Nanobody changes against a Dyadobacter NlpE N-terminal domain-containing protein

Target, the NlpE N-terminal domain-containing protein from Dyadobacter: MKKFIWLPFLVLASWAASGWNKPGHVVSPEPEIFVAATPCDAVPRHLLAIPTDLDCEMIKWRLTLRRDPRNLGRDDFKLQYTYGMTRPGTQGFMNDGFSKEISGKWVISKNTGKLPGKQVFTLQPATSQYPIVLLQMSDRMLHLLDTQGNLMIGNAGFSYTFNKQNANL

Starting nanobody, numbered sequentially along the chain: QVQLQESGGGLVQAGGSLRLSCKASGIILSISNVTWYRQAPGKERELVALILINGIDGTVDSVKGRFTISRDNVQNTVYLEMNNLKPEDTAVYYCNAFDPSTRRSYWGQGTQVTVSS

In silico complex, binder last:
């Protein structure tokens, strides 16, 4: 009186895991570039330290944003801007304008006080305590906010909208 | 006289959590721009997170999803919640409050955060 128990050979199913795991193939993000031609109003003069008594009609902005989670501390921006009086009948400057560059760190938030559910980019210049705050209108458009979180309003010739450059066109 | 006091630092194992506090006197944080910075030995001070007037807030990309900044206006205190801590987060953490009406900036003394592997 004793039964032999036949255990069937269990075939271990192993999953070759991972068509989704491509080791060593990480795509580095390219910097994003946004450009604008804005009025030279009091708010941007304050943010950019443009003298209030200087003759100025237009500011051209070139904003470079870098983001790479693999490279710690690489959340930086570079802002190149040129300002001054326009040459009549052109989009250029009298005497080439005045050119400056500032840089620092930037952050993204999903929640603004007056614009709940919108994403903003906040630029913290290394040389200034005044943040530059841009509402993300789309993946290709940013818009400058004033110090109270309202949209800046342009004029007939210039807006406060920044447009993403097409790096591959 | 304006004073900022950071607290809540300490030693924690990797994957752990800490909550830093920046409590103010002599300045109202609900009408100030408040920024957390950190400085590791031999490195420059770097931005970590900020919270602006009107509640606009954010964090640098290296801590996004792990760190959260918030403000308690009743306690006149700003918090930095730090989750899933890594050895790379080891630093002295400083709060800065900037009053745009006076154009003055104030620093706390800092609090040490040490993350062991």
């Amino acid at each position: 009186m004793k039964k032999f128990i036949w255990l069937p050979f269990l075939v271990l199913a192993s999953w070759a895991a991972s068509g989704w795991n491509k080791p060593g193939h990480v795509v580095s993000p390219e910097p994003e570039i946004f450009v604008a031609a804005t009025p030279c109003d009091a708010v941007p003069r304050h943010l950019l330290a443009i003298p209030t008594d200087l003759d100025c009609e237009m500011i051209k902005w070139r904003l470079t944003l870098r983001r790479d989670p693999r490279n710690l501390g690489r959340d930086d921006f570079k802002l190149q801007y040129t300002y001054g009086m326009t040459r009549p009948g052109t989009q250029g400057f009298m005497n080439d304008g005045f050119s400056k560059e500032i840089s620092g760190k930037w952050v993204i938030s999903k929640n603004t006080g007056k614009l709940p559910g919108k994403q903003v980019f906040t630029l913290q210049p290394a040389t200034s305590q005044y943040p530059i705050v841009l509402l993300q209108m789309s993946d290709r458009m940013l818009h400058l906010l004033d110090t109270q979180g309202n949209l800046m309003i342009g004029n007939a010739g210039f807006s406060y909208t920044f447009n993403k450059q097409n790096a591959n066109l | 006289q304006v004073q900022l006091q950071e607290s809540g630092g300490g030693l924690v194992q990797a994957g752990g959590s800490l909550r830093l506090s920046c409590k103010a006197s002599g300045i109202i944080l609900s009408i100030s721009n408040v920024t957390w910075y950190r400085q590791a030995p031999g490195k420059e001070r770097e931005l970590v997170a900020l919270i602006l007037i009107n509640g606009i807030d954010g964090t640098v990309d290296s801590v996004k999803g792990r760190f959260t900044i918030s403000r308690d206006n009743v306690q006149n205190t700003v918090y930095l919640e730090m989750n899933n801590l890594k050895p790379e987060d080891t630093a002295v953490y400083y709060c800065n409050a900037f009053d745009p009406s006076t154009r003055r900036s104030y620093w706390g003394q800092g609090t040490q955060v040490t993350v062991s592997s």

Nothing here is measured; every structure and outcome is a computed prediction.

1. The first mutant carries N33R in the binder's CDR1. The starting design has no reliable pose, so N33 has no partners to assign. Modeling suggests that, upon N33R, the binder loses affinity for the target. The mutant cannot be placed reliably either, so contacts do not explain the loss. The starting design remains the running best.

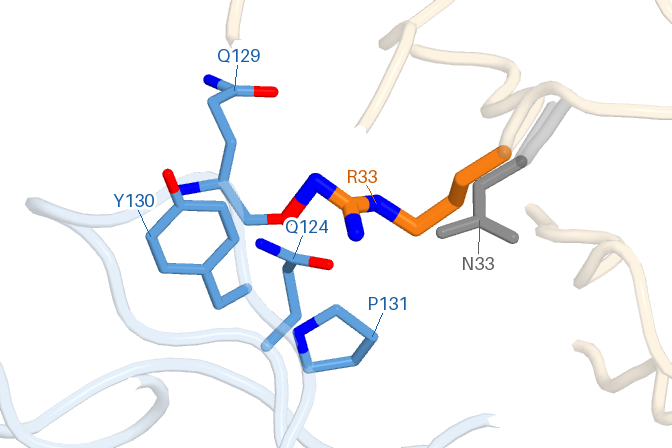
N33R near target Q124, Q129, Y130 and P131, with the old side chain gray, the new one orange and target residues blue. Dashes in these pictures mark polar contacts in a single prediction; the description keeps to bonds found in a majority of the models.

2. P100L changes a CDR3 proline, likewise without assignable contacts. Against the running best, the advantage in predicted binding goes to the mutant. L100 just grazes target Y130. Leucine may help by reaching toward the aromatic ring or by freeing the backbone from proline's constraint, though so light a contact settles little. P100L is carried forward.

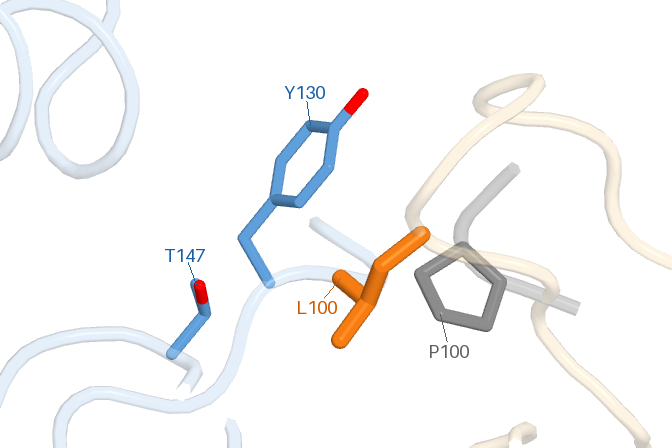
P100L with target Y130 and T147.

3. N33A shortens the CDR1 asparagine, which now brushes target P131. Given N33A, predicted binding rises sharply. A33 rests against target Y130, binder I53 gains contact with target T147, and binder D61 forms a salt bridge with target R67. Since the long, charged arginine fares worse than asparagine, a small nonpolar side chain probably lets this loop sit closer to the ring. N33A is kept.

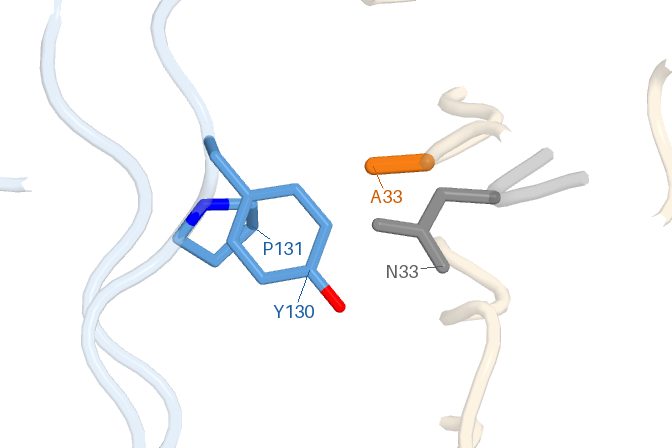
N33A with target Y130 and P131.

4. L52V in CDR2 comes with R104E in CDR3. L52 lies against target P131, while R104 has no lasting target contact. With both changes, the binder is predicted to bind more avidly. V52 still meets P131, and E104 finds no steady partner. Binder A33 adds contact with P131, and binder I53 leaves target T147 for Y130, adding a backbone hydrogen bond there. The shorter valine may allow a closer fit, but its effect cannot be separated from the charge reversal. Both changes are kept.

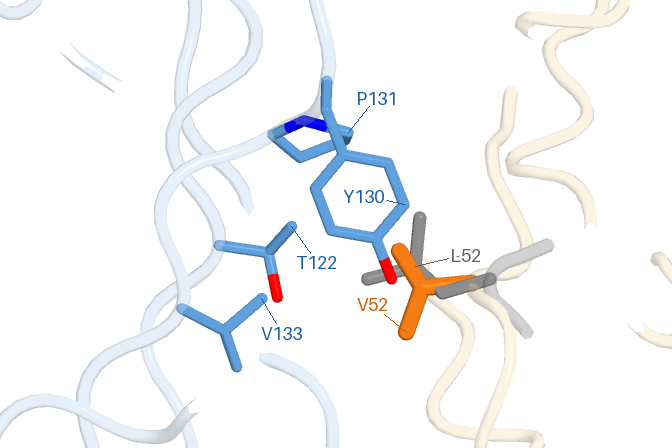
L52V with target T122, Y130, P131 and V133.

5. G55F in CDR2 is paired with F98R in CDR3. G55 has no steady partner, and F98 lies against target Q129 and Y130. The computed effect on binding is strongly negative. The binder no longer has a dependable pose. Trading an aromatic contact for a charge could be responsible, as could adding bulk at a glycine; this mutant cannot distinguish them. Neither change is kept.

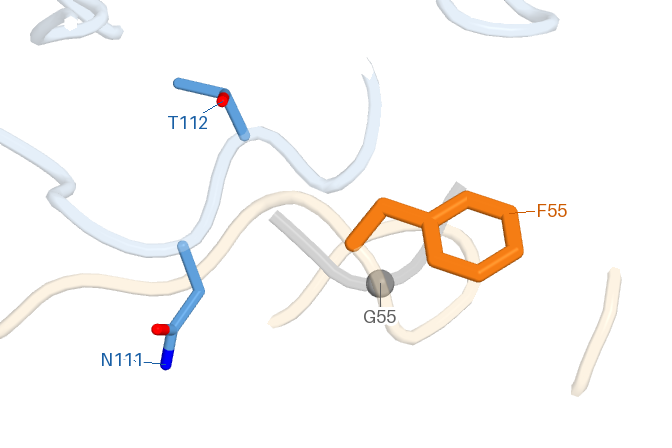
G55F with target N111 and T112, the mutant laid onto the earlier design's pose.

6. G58S adds a side chain to a CDR2 glycine that skims target V107 and S109. The mutant behaves in the model as a severely compromised binder. It finds no convincing placement on the target. There may be too little room against this target strand, or the binder's backbone may need glycine's freedom. G58 stays.

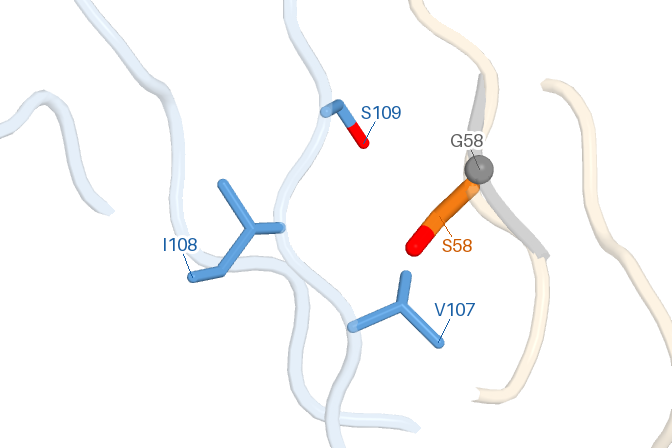
G58S with target V107, I108 and S109, the mutant laid onto the earlier design's pose.

7. I31R in CDR1 is combined with G55F. Neither old residue holds a steady target contact. Modeling suggests that the binder roughly retains its affinity. R31 stays unengaged, while F55 hydrogen-bonds through its backbone to target T112 and lies against G113, K114 and G149. Binder D57 gains a backbone hydrogen bond with target K110. Binder I53, however, gives up Y130 for target T147 and Q148, and binder N54 loses Q148, so gains and losses may cancel. Tolerance of F55 here casts suspicion on F98R in mutant 5. The running best is unchanged.

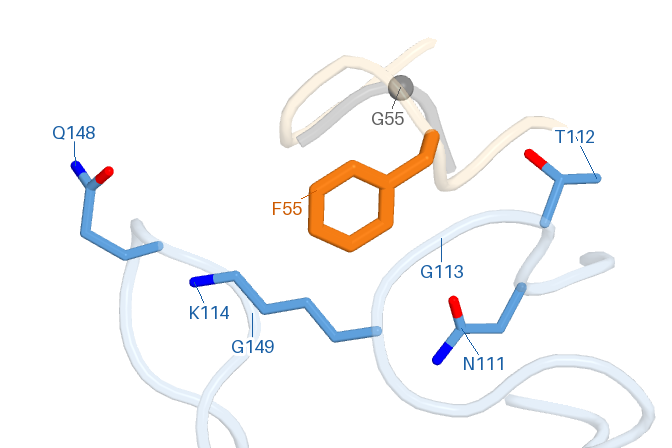
G55F with target N111, T112, G113, K114, Q148 and G149.

8. I31R is now paired with F98Y. I31 has no steady partner, and F98 rests on target Q129 and Y130. Against the running best, predicted binding favors the mutant. Y98 preserves both contacts and adds a hydrogen bond to target H46, while R31 remains unengaged. Tyrosine's hydroxyl offers a plausible explanation, adding a polar contact without sacrificing the ring, but neither change is tested alone. Both are carried forward.

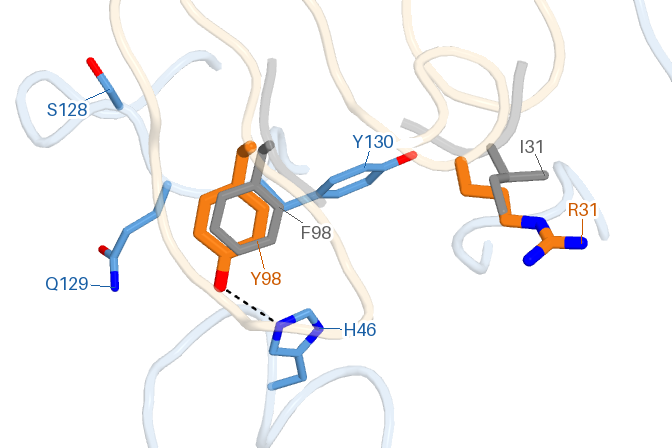
F98Y and I31R with target H46, S128, Q129 and Y130.

9. L100K replaces the CDR3 leucine, which by now sits against target Y130 and T147. Given L100K, predicted binding drops. K100 keeps both contacts and hydrogen-bonds to T147, but binder I53 loses its backbone bond to Y130, and binder I56 moves from target V120 to V133. The new bond may not repay the lost one and the cost of partly burying a charge. L100 stays.

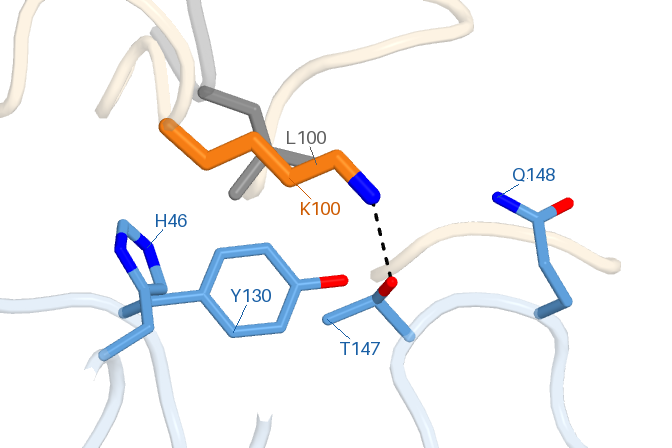
L100K with target H46, Y130, T147 and Q148.

10. T35N changes a CDR1 threonine that hydrogen-bonds to target Q124. With T35N, the binder is expected to bind much as before. N35 also bonds to Q124, suggesting that either small polar side chain serves. Elsewhere, binder L100 gains contact with target H46, and binder Y37 loses its hydrogen bond to target S128. The change is not kept.

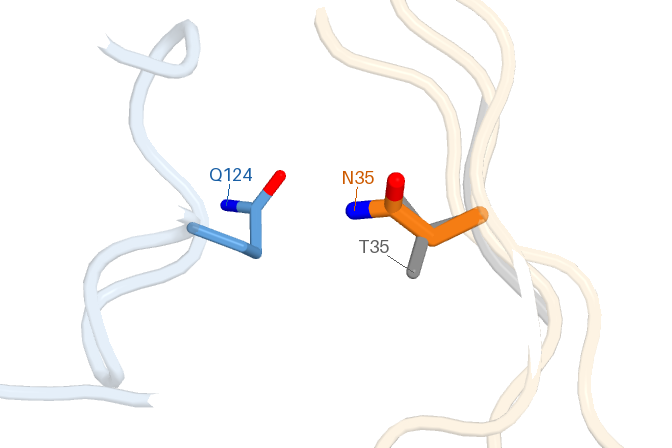
T35N with target Q124.

11. S105W enlarges a CDR3 serine that only brushes target S128. The effect on predicted binding is strongly negative. W105 presses against S128, binder Y37 loses its bond to that residue, and binder L100 gains target H46. The indole may crowd the S128 loop. The same Y37 and L100 shifts accompany a tie in mutant 10, so they alone do not explain the drop. S105 stays.

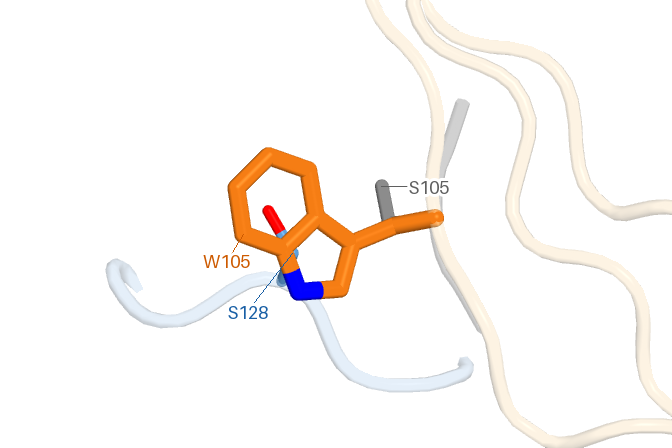
S105W with target S128.

12. G58S is made again, now on the design carrying R31 and Y98, where G58 still skims target V107 and S109. The mutant is modeled as a much weaker binder. Once more no reliable pose emerges. The same result in two backgrounds supports the inference that this spot needs glycine's size or flexibility. The change is dropped.

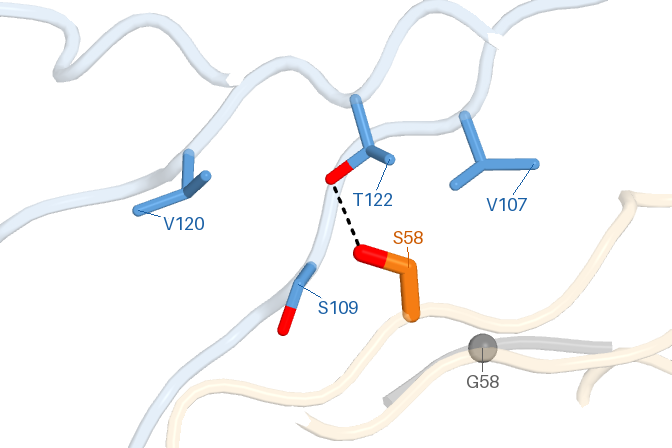
G58S with target V107, S109, V120 and T122.

13. I56L alters a CDR2 isoleucine lying against target N111 and V120. Modeling suggests that, upon I56L, the binder keeps about the same affinity. L56 holds V120 but not N111, so the nonpolar contact with valine may be the one that matters, and either isomer supplies it. The running best retains I56.

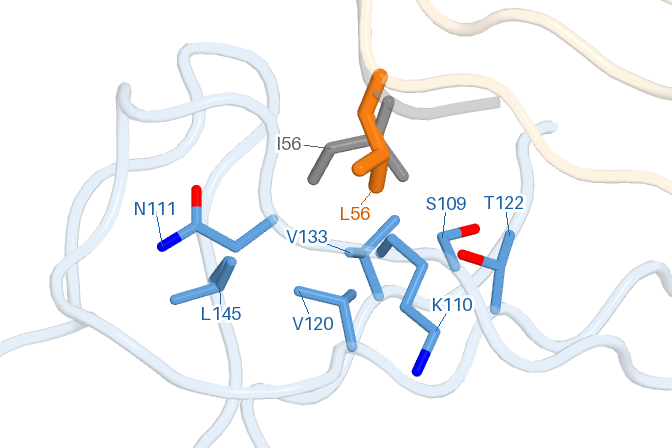
I56L with target S109, K110, N111, V120, T122, V133 and L145.

14. A33F in CDR1 comes with R103Y in CDR3. A33 nestles against target Y130 and P131, and R103 lies against target H46. In predicted binding, the advantage goes to the running best by a wide margin. Both new residues keep those partners, but the pose shifts. Binder T35 and L47 lose target Q124, and binder Y37 loses target S128. Phenylalanine may act as a wedge, consistent with the earlier preference for a small residue at 33, though R103Y could contribute. Neither is kept.

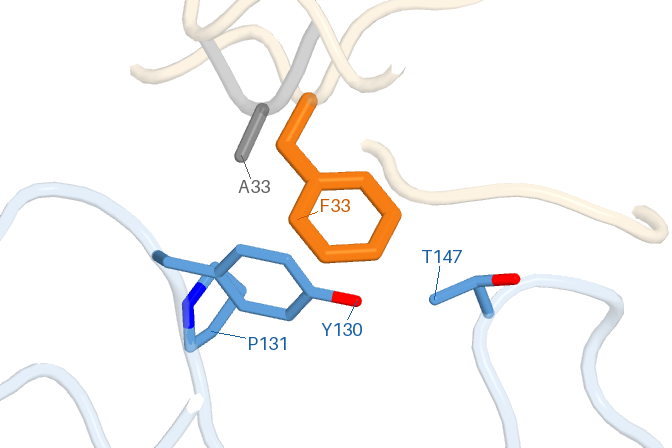
A33F with target Y130, P131 and T147.

15. L50N replaces a CDR2 leucine that covers target V107 and T122. Given L50N, computed binding falls steeply. The binder can no longer be placed with confidence. A shorter, polar amide is probably a poor match for the methyl groups on these target strands. L50 stays.

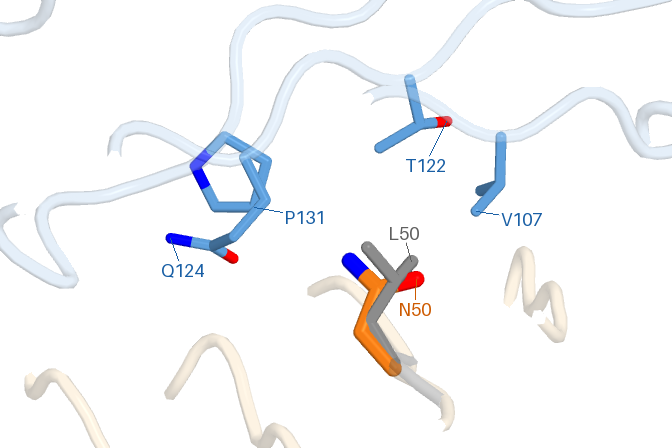
L50N with target V107, T122, Q124 and P131, the mutant laid onto the earlier design's pose.

16. V52T in CDR2 is combined with L100P, which restores the starting CDR3 proline. V52 contacts target P131, and L100 contacts target Y130 and T147. With both changes, the binder is predicted to bind far less avidly. The pose moves: T52 has no steady partner, P100 meets target A126, and binder T35 loses its bond to target Q124. Both changes plausibly weaken the nonpolar fit around Y130 and P131. Mutant 2 also favors leucine over proline, but each change's share here is unknown. Neither is kept.

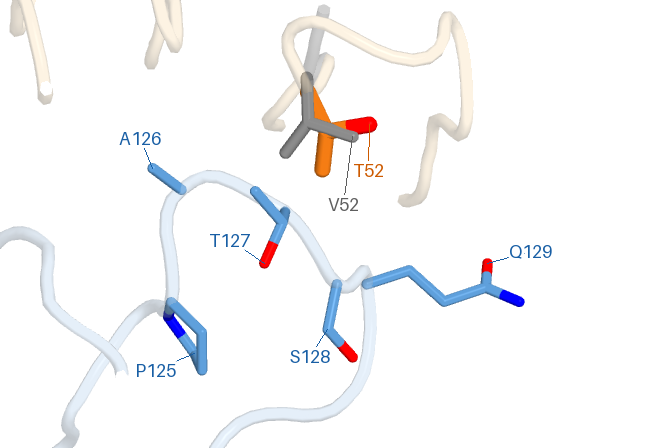
V52T with target P125, A126, T127, S128 and Q129, the old binder laid onto the new pose.

The best design overall is mutant 8, which carries I31R, N33A, L52V, F98Y, P100L and R104E. It has a confidently modeled interface and is predicted to bind far better than the start.

Final sequence: QVQLQESGGGLVQAGGSLRLSCKASGIILSRSAVTWYRQAPGKERELVALIVINGIDGTVDSVKGRFTISRDNVQNTVYLEMNNLKPEDTAVYYCNAYDLSTRESYWGQGTQVTVSS

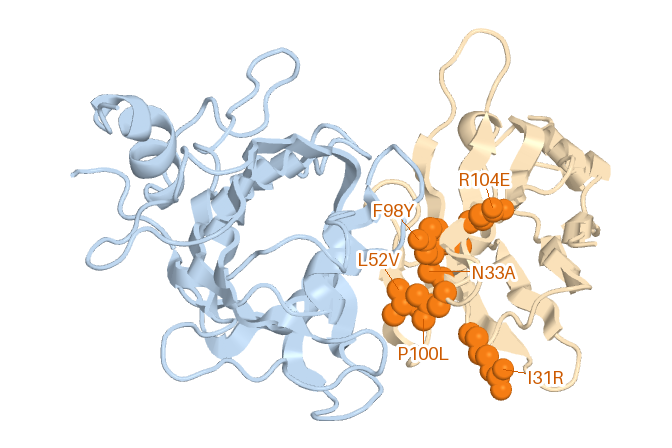
The final complex, with the target pale blue, the binder pale orange and side chains that differ from the start as orange spheres.

The predictions favor a close, largely nonpolar fit around target Y130 and P131. On the binder, that means a small alanine at 33, leucine at 100, and aliphatic residues at 52 and 53, with a backbone hydrogen bond from I53 to Y130. Tyrosine at 98 lies on the same target loop and bonds to target H46, which binder R103 also touches. V52 and Y98 are favored only as members of pairs, and their companions E104 and R31 make no steady contact.

Along the target's strands, the models favor a hydrophobic binder residue at 50 against V107 and T122, isoleucine or leucine at 56 against V120, glycine at 58, and threonine or asparagine at 35 to bond with Q124. The binder's framework also takes part, with Y37 bonding to target S128 and L47 resting on target K105 and Q124.

The predictions argue against bulk at binder positions 33 and 105, a polar residue at 50, lysine or proline at 100, even a serine at 58, and probably arginine at 98. Extra contacts are no assurance of better predicted binding when they displace those already made around target Y130.